# Editing a helical minibinder against an acidic, loop-rich surface

An acidic protein surface poses a particular chemical problem. Its carboxylates are well solvated, so a binder that covers them must replace their water with suitable polar partners, while also fitting the uncharged groups between them. The site considered here, on a probable head completion/stabilization protein, mixed aspartates and glutamates with loops that offered hydroxyls, backbone groups and a few hydrophobic side chains.

Target sequence: MFNGRTQDYDDTVITNNGFWSDIYVEEFQKQRAIPLQIPVEMVKAALVAAIQGVDLDLADVAESYRKSAVNSVTEISSPLINDENYAETLYKKAVFARAKAELLPEFNTLSGREIHQNRDYVTEQKSLLAEATHAIRTLKGKKRGSVWLL

Starting binder, 88 residues: SSMAVMEARRLIERLEAEEDPDKAIEIAEEIVEIAANNPLSAEHLAEFRAGVAAYYRESKHKFTRKQRKALKRLVYRLANLENEAKQQ

Co-folded model of the target and the binder:
């Protein structure tokens, strides 16, 4: 059992008032292995920044769907992946990858001991940004048709 | 059939008045069951998707995370049925 600050994972949600998904901080922390030592306010700030950037990158996609009377990501026809809407899965992948990439320098700073890890985090950072770019590109491709590239 | 469409519309009206998330999910499940078991037009399926999705957007703050996931999955199923009908 960890000794430290208690977090309320069940009530921590960043609501998206636009077309795309609400983002759960606990889901991000668990799926992307975010150290619990990182202050939750720093984690939330990284998620907010990532949401804003990804939503901007996908603004034309959202508008195209709205013109077809599809007003949210949950209304997009897409394959089920682990009982989840694939379009929403791709959106969350882009947001989580960008948010983690922003937080990686803080992983090393909070450890306080590993200067030589700069090379490892830069490589991981590039991989995360590429992951987000690929997910966004996939979402942009689907606005032109009904067939999903898996 | 017109009977299935009328029943689904009645259920959407009940859904709009429902304040209990678990009962709302049950109503949405009935709408999806009608949609899955009847030969309905893409236009009717779009109506049902829009109705359930609008309810979710207005009411999701009342739902737990598990309840949100359940209702979103039902909206998603209606969207897929609609898309299948468009391709026929």
């Amino acid at each position: 059992m960890f000794n430290g600050r208690t977090q309320d994972y069940d009530d921590t949600v960043i609501t998206n008032n636009g077309f795309w998904s609400d983002i759960y901080v606990e889901e991000f922390q668990k799926q992307r292995a975010i150290p619990l030592q990182i202050p939750v306010e720093m984690v939330k700030a990284a998620l907010v920044a990532a949401i804003q950037g990804v939503d901007l990158d996908l603004a034309d996609v959202a508008e195209s769907y709205r013109k077809s009377a599809v007003n949210s990501v949950t209304e997009i026809s897409s394959p089920l992946i682990n009982d989840e809407n694939y379009a929403e899965t791709l959106y969350k992948k882009a947001v989580f990858a960008r948010a983690k990439a922003e937080l990686l320098p803080e992983f090393n700073t909070l450890s306080g001991r590993e200067i030589h890890q700069n090379r490892d985090y830069v490589t991981e950072q590039k991989s995360l940004l590429a992951e987000a770019t690929h997910a966004i590109r996939t979402l942009k491709g689907k606005k032109r048709g009904s067939v999903w590239l898996l | 059939s017109s009977m299935a469409v009328m029943e689904a519309r009645r259920l959407i009206e009940r859904l709009e008045a429902e304040e209990d998330p678990d009962k709302a999910i049950e109503i949405a499940e009935e709408i999806v069951e009608i949609a899955a078991n009847n030969p309905l037009s893409a236009e009717h399926l779009a109506e049902f998707r829009a109705g359930v999705a609008a309810y979710y957007r207005e009411s999701k703050h009342k739902f737990t995370r598990k309840q949100r996931k359940a209702l979103k999955r039902l909206v998603y199923r209606l969207a897929n049925l609609e898309n299948e009908a468009k391709q026929q």

Every structure and outcome below came from computational prediction, and none was measured at the bench.

The binder met the target with its third helix (interface positions 49 to 60) and its fourth (65 to 83). Each variant was made from, and compared with, the best design so far, called the incumbent.

## R49M and Y76K

The predicted status of R49M with Y76K was affinity greatly diminished versus the incumbent. Binder Arg49 had formed a salt bridge with target Glu75 and a hydrogen bond to the backbone of target Ala69, while binder Tyr76 lay against the target loop around Ser78 and Leu80. The variant had no reliable docking position. Methionine removed a charge and lysine removed a ring, and either could have been responsible.

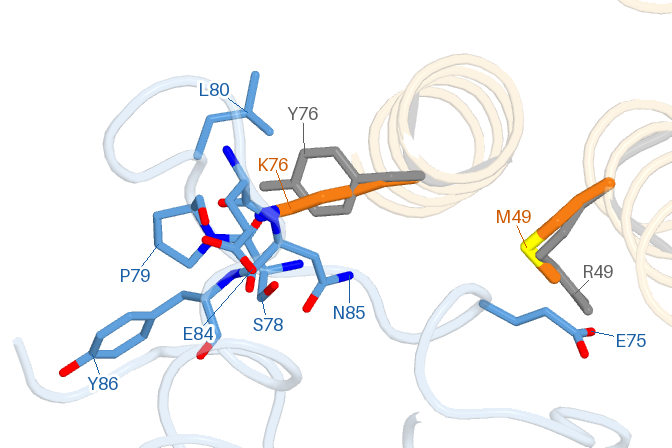
Y76K and R49M on the earlier pose near target Glu75, Ser78 and Leu80, with old side chains gray, new ones orange and target residues blue. The close-ups each come from a single predicted structure, whose polar contacts are dashed; the text follows the consensus of the predictions, so the two can differ.

## R65M and R68L

R65M with R68L was likely, relative to the incumbent, detrimental to binding. Binder Arg65 had paired with target Glu27, and binder Arg68 had paired with target Asp22 and hydrogen-bonded to target Tyr24. Both replacements touched Tyr24, but neither could supply those polar interactions. Elsewhere, binder Lys72 came near the like-charged target Lys92.

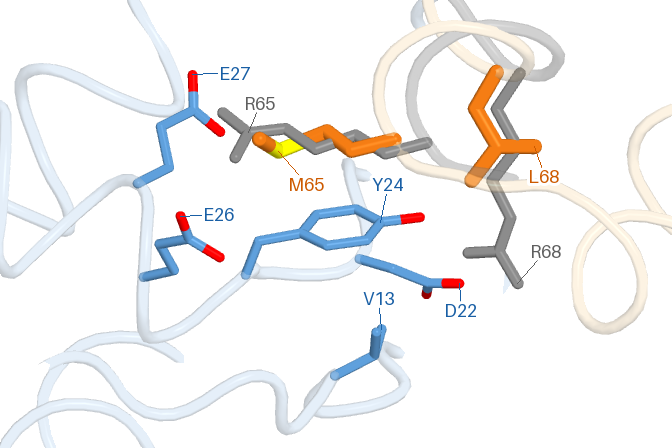
R65M and R68L beside target Asp22, Tyr24 and Glu27.

## R57F and R65L

Taken as a whole, the R57F/R65L variant was predicted to bind far less tightly than the incumbent. The binder's arginines had formed salt bridges with target Glu75 and Glu27, respectively. With hydrophobic residues in their place, no dependable complex emerged, perhaps because those carboxylates were poorly compensated.

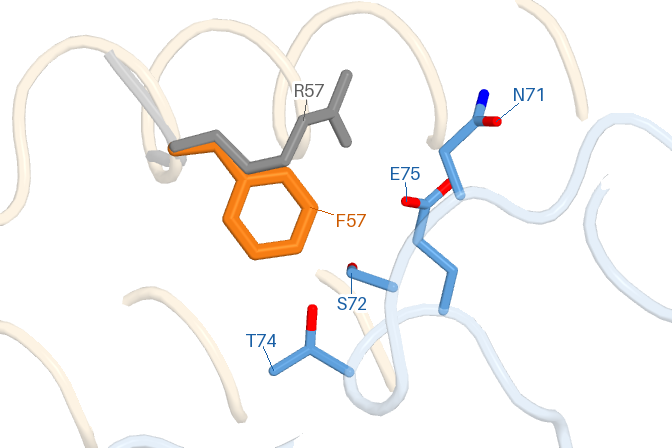
R57F on the earlier pose near target Thr74 and Glu75.

## R49K and R65E

In this model, R49K with R65E appeared to leave the binder worse at binding. Binder Lys49 still touched target Glu75 but lost the salt bridge and the bond to target Ala69, suggesting that positive charge could not substitute for arginine's reach and geometry. Binder Glu65, now carrying the same charge as target Glu27, made no lasting contact. The two effects could not be separated.

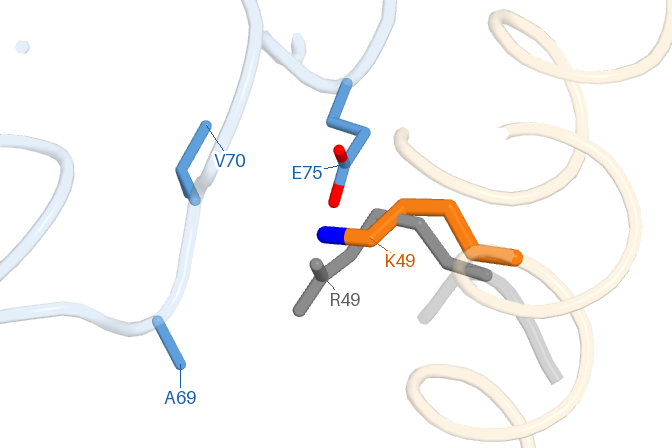
R49K beside target Ala69, Val70 and Glu75.

## R49I and R68S

The R49I/R68S variant was classed, by prediction, as strongly affinity-reducing. The original arginines had engaged target Glu75 and Asp22 in different parts of the site. Isoleucine and serine were both shorter and uncharged, and the binder found no convincing placement.

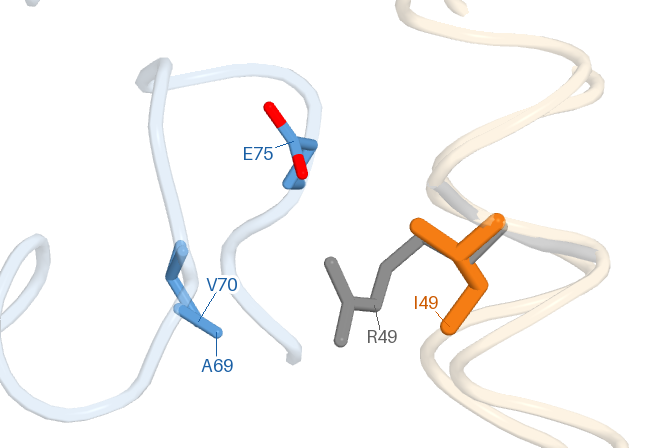
R49I on the earlier pose near target Ala69, Val70 and Glu75.

## A79Y and N80D

For A79Y with N80D, predicted affinity fell far below the incumbent's. Binder Ala79 had rested against target Glu75 and Ser77, and binder Asn80 had hydrogen-bonded to that serine. The variant's position was unresolved. Tyrosine may have crowded a close contact, while aspartate exchanged a hydrogen-bond donor for a negative charge facing an acidic target.

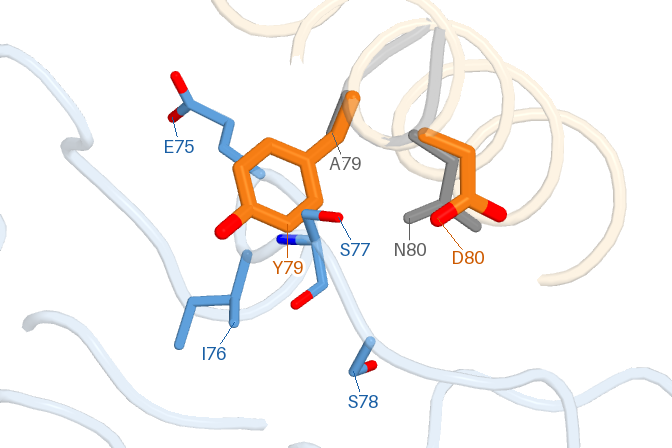
A79Y and N80D on the earlier pose near target Glu75, Ser77 and Ser78.

## R49Y

R49Y was likely to be highly detrimental to binding relative to the incumbent. This edit isolated binder position 49, and it was enough to leave the docking uncertain. Tyrosine offered bulk and a hydroxyl, but apparently could not replace a guanidinium that served both the charge of target Glu75 and the backbone of target Ala69.

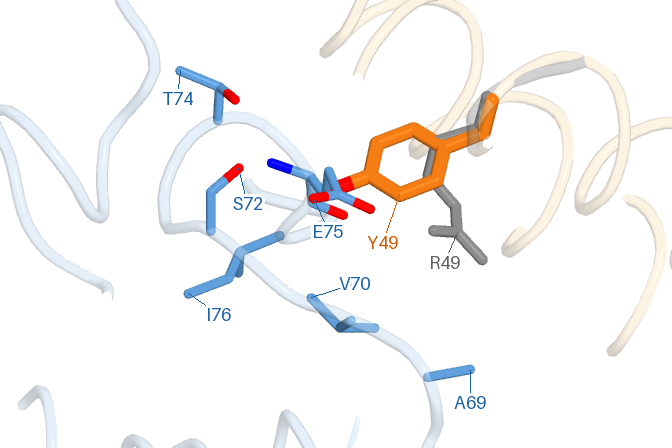
R49Y on the earlier pose near target Ala69 and Glu75.

## R57E

Taken alone, the R57E variant was expected to bind much less tightly than the incumbent. Binder Arg57 had formed a salt bridge with target Glu75, and no trustworthy pose survived its reversal of charge. An attraction had presumably become a repulsion.

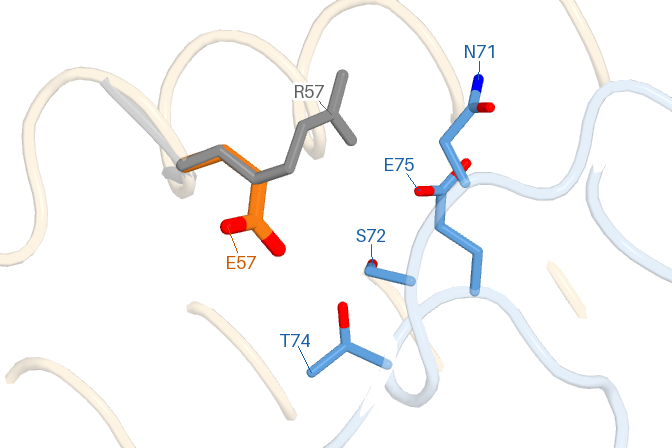
R57E on the earlier pose near target Thr74 and Glu75.

## R65I and Y76D

In the model, R65I with Y76D left the binder worse at binding. Binder Ile65 touched target Tyr24, Glu26 and Glu27 without the former salt bridge. Binder Asp76 abandoned the target's Ser78 to Leu80 stretch and hydrogen-bonded to target Ser72 and Thr74. The binder had docked differently, so these new bonds belonged to another arrangement and did not add to the original one.

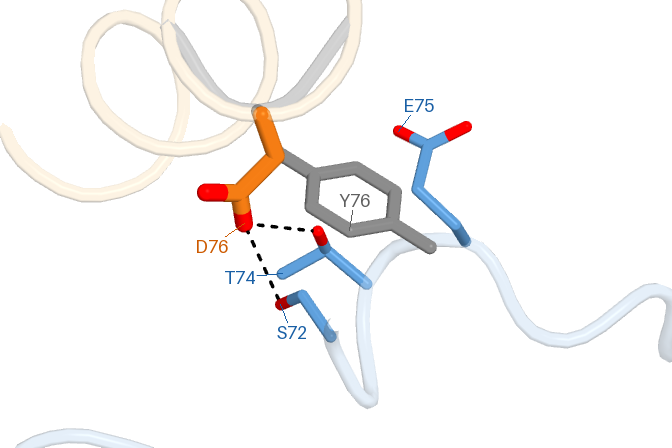
Y76D near target Ser72, Thr74 and Glu75, with the old binder laid onto the new pose.

## V75R

The computed classification of V75R was sharply affinity-reducing. Binder Val75 had nestled against target Thr74 and Glu75. Arginine might have seemed a natural partner for the glutamate, yet no credible complex formed. The position probably lacked room for a long, charged side chain.

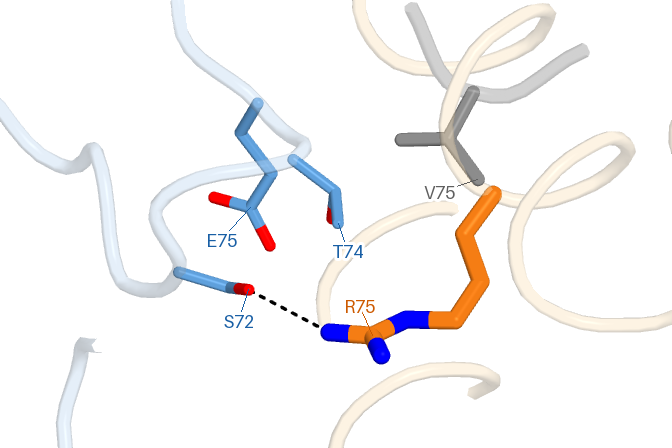
V75R beside target Ser72, Thr74 and Glu75.

## R49Y and V75N

With R49Y and V75N, predicted affinity was greatly diminished versus the incumbent. Binder Arg49 and Val75 had both contacted target Glu75, and without them the binder could not be placed with confidence. Because R49Y had done as much by itself, the variant revealed little about asparagine at position 75.

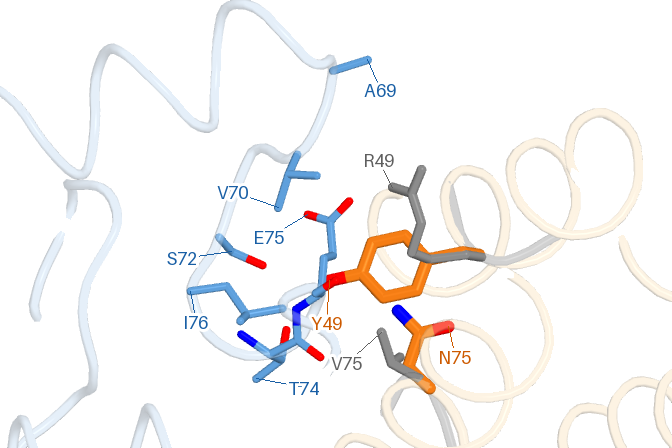
R49Y and V75N on the earlier pose near target Ala69, Thr74 and Glu75.

## Y76F

Y76F was likely, relative to the incumbent, beneficial for binding. Binder Tyr76 had hydrogen-bonded to the backbone of target Ser78, Pro79 and Leu80. Phenylalanine gave up those bonds but kept the ring against target Ser78, Leu80 and Asn85. In this setting the hydroxyl may not have repaid the cost of shedding its water, although the contacts alone did not explain the gain. Y76F was carried forward.

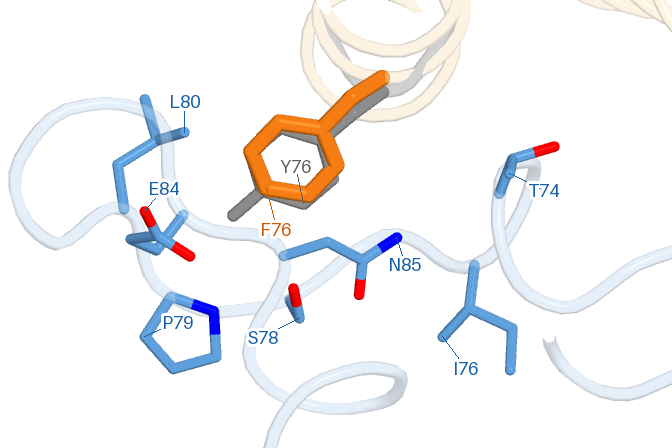
Y76F beside target Ser78, Pro79, Leu80 and Asn85.

## N80W

On its own, N80W was predicted to make binding much weaker than the incumbent's. Binder Asn80 had hydrogen-bonded to target Ser77 and the backbone of target Ser78. Tryptophan left the docking unresolved, plausibly because its large ring could neither fit there nor reproduce the amide's bonds.

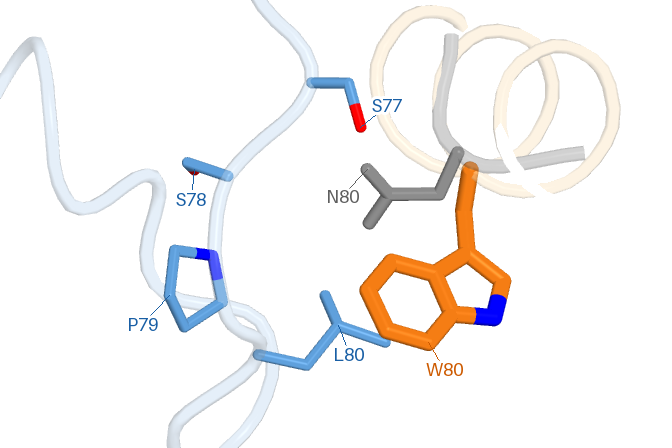
N80W on the earlier pose near target Ser77 and Ser78.

## R65H and N83Q

In this model, R65H with N83Q appeared to leave the binder better at binding. Binder His65 kept the contact with target Tyr24 and dropped the salt bridge to target Glu27, which was evidently dispensable here. Histidine's polar ring may have suited the neighboring tyrosine. Binder Gln83 touched target Ser77 as asparagine had, and binder Phe76 now reached that serine too. Neither edit could be credited separately, and both entered the incumbent.

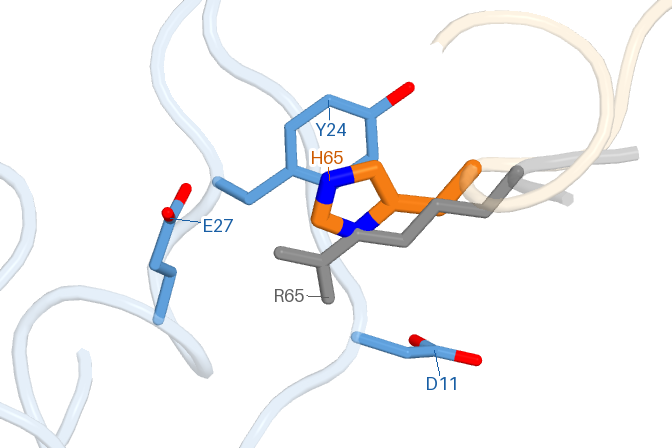
R65H beside target Asp11, Tyr24 and Glu27.

## R57A and F76Y

The R57A/F76Y variant fell into the strongly affinity-reducing class in the prediction. Binder Ala57 lost the salt bridge to target Glu75, and the restored binder Tyr76 touched only target Leu80, where phenylalanine had lain along the loop. The contact of binder His65 with target Tyr24 and the salt bridge from binder Arg68 to target Asp22 also vanished. Given the earlier R57E result, the missing arginine was a reasonable suspect.

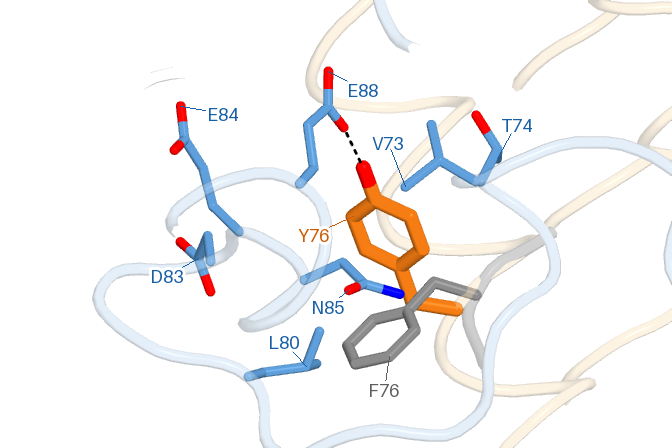
F76Y near target Thr74, Leu80, Asn85 and Glu88.

## S59N and F76Y

The predicted status of S59N with F76Y was affinity improved over the incumbent. Neither serine nor asparagine at binder position 59, in the third helix, made a persistent target contact. Binder Tyr76 kept phenylalanine's contacts with target Leu80 and Asn85, but left the Ser77 to Pro79 stretch for target Thr74, Glu84 and Glu88, hydrogen-bonding to the last.

The hydroxyl thus had a different partner from the one it had at the start, which may explain why its removal and its return could each accompany a gain. An indirect effect of S59N remained possible. Both edits were kept, and the contrast with R57A/F76Y strengthened the case for binder Arg57.

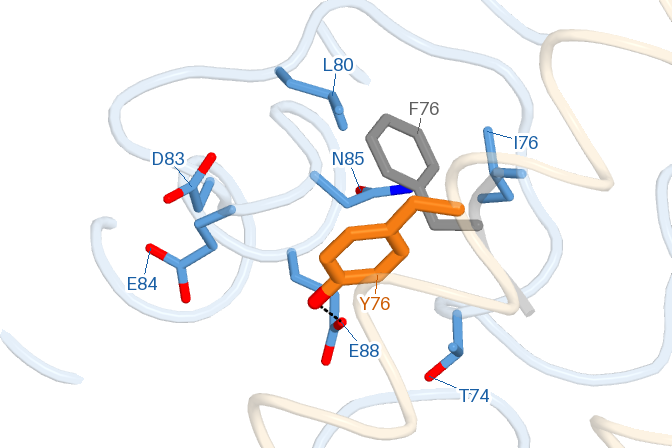
F76Y near target Thr74, Leu80, Glu84 and Glu88.

## K72Y and N80M

K72Y with N80M was likely to be severely detrimental to binding relative to the incumbent. Binder Lys72 had lain against target Thr74 and paired with target Glu88, while binder Asn80 bonded to target Ser77 and Ser78. The replacements removed both the charge and the amide, and no reliable pose remained. Their separate costs were unknown.

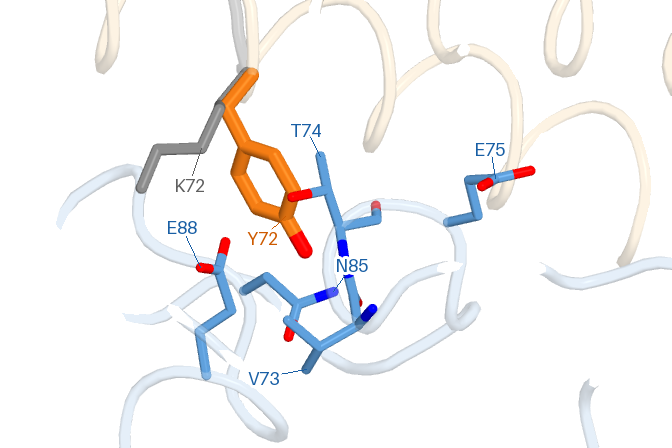
K72Y on the earlier pose near target Thr74 and Glu88.

## The resulting design and what the target favored

The best design was the S59N/F76Y variant, which differed from the start by S59N, R65H and N83Q. It had a confidently modelled interface and was predicted to bind far better than the starting binder.

Final sequence: SSMAVMEARRLIERLEAEEDPDKAIEIAEEIVEIAANNPLSAEHLAEFRAGVAAYYRENKHKFTHKQRKALKRLVYRLANLEQEAKQQ

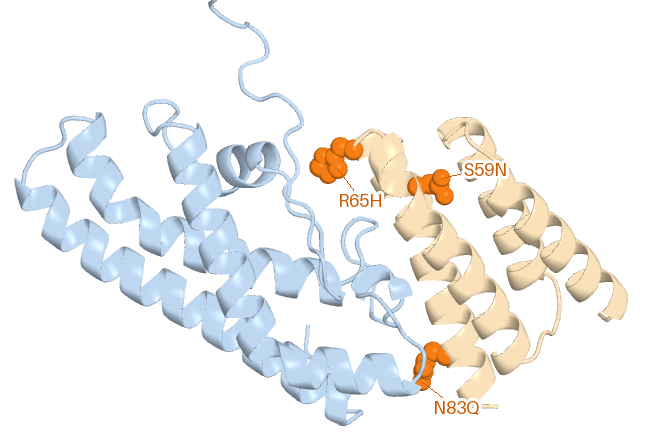
The whole final complex, with the target pale blue, the binder pale orange and side chains that differ from the start as orange spheres.

The predictions favored arginines at binder positions 49 and 57, both directed at target Glu75, with compact Ala53, Val75 and Ala79 nearby. Binder Lys60 and Arg68 paired with target Asp22, and binder Lys72 with target Glu88, although none of these was tested singly. Not every acid needed a partner: binder His65 against target Tyr24 served without a bridge to target Glu27.

Along the target's loop, the predictions favored an aromatic ring at binder position 76, finally a tyrosine bonded to target Glu88. They also favored a small amide at binder position 80 for target Ser77 and Ser78, and accepted glutamine at binder position 83. They argued against stripping or reversing the positive charges around target Glu75, placing bulky residues at binder positions 75 or 80 and, less directly, exchanging the ring at binder position 76 for a charged side chain.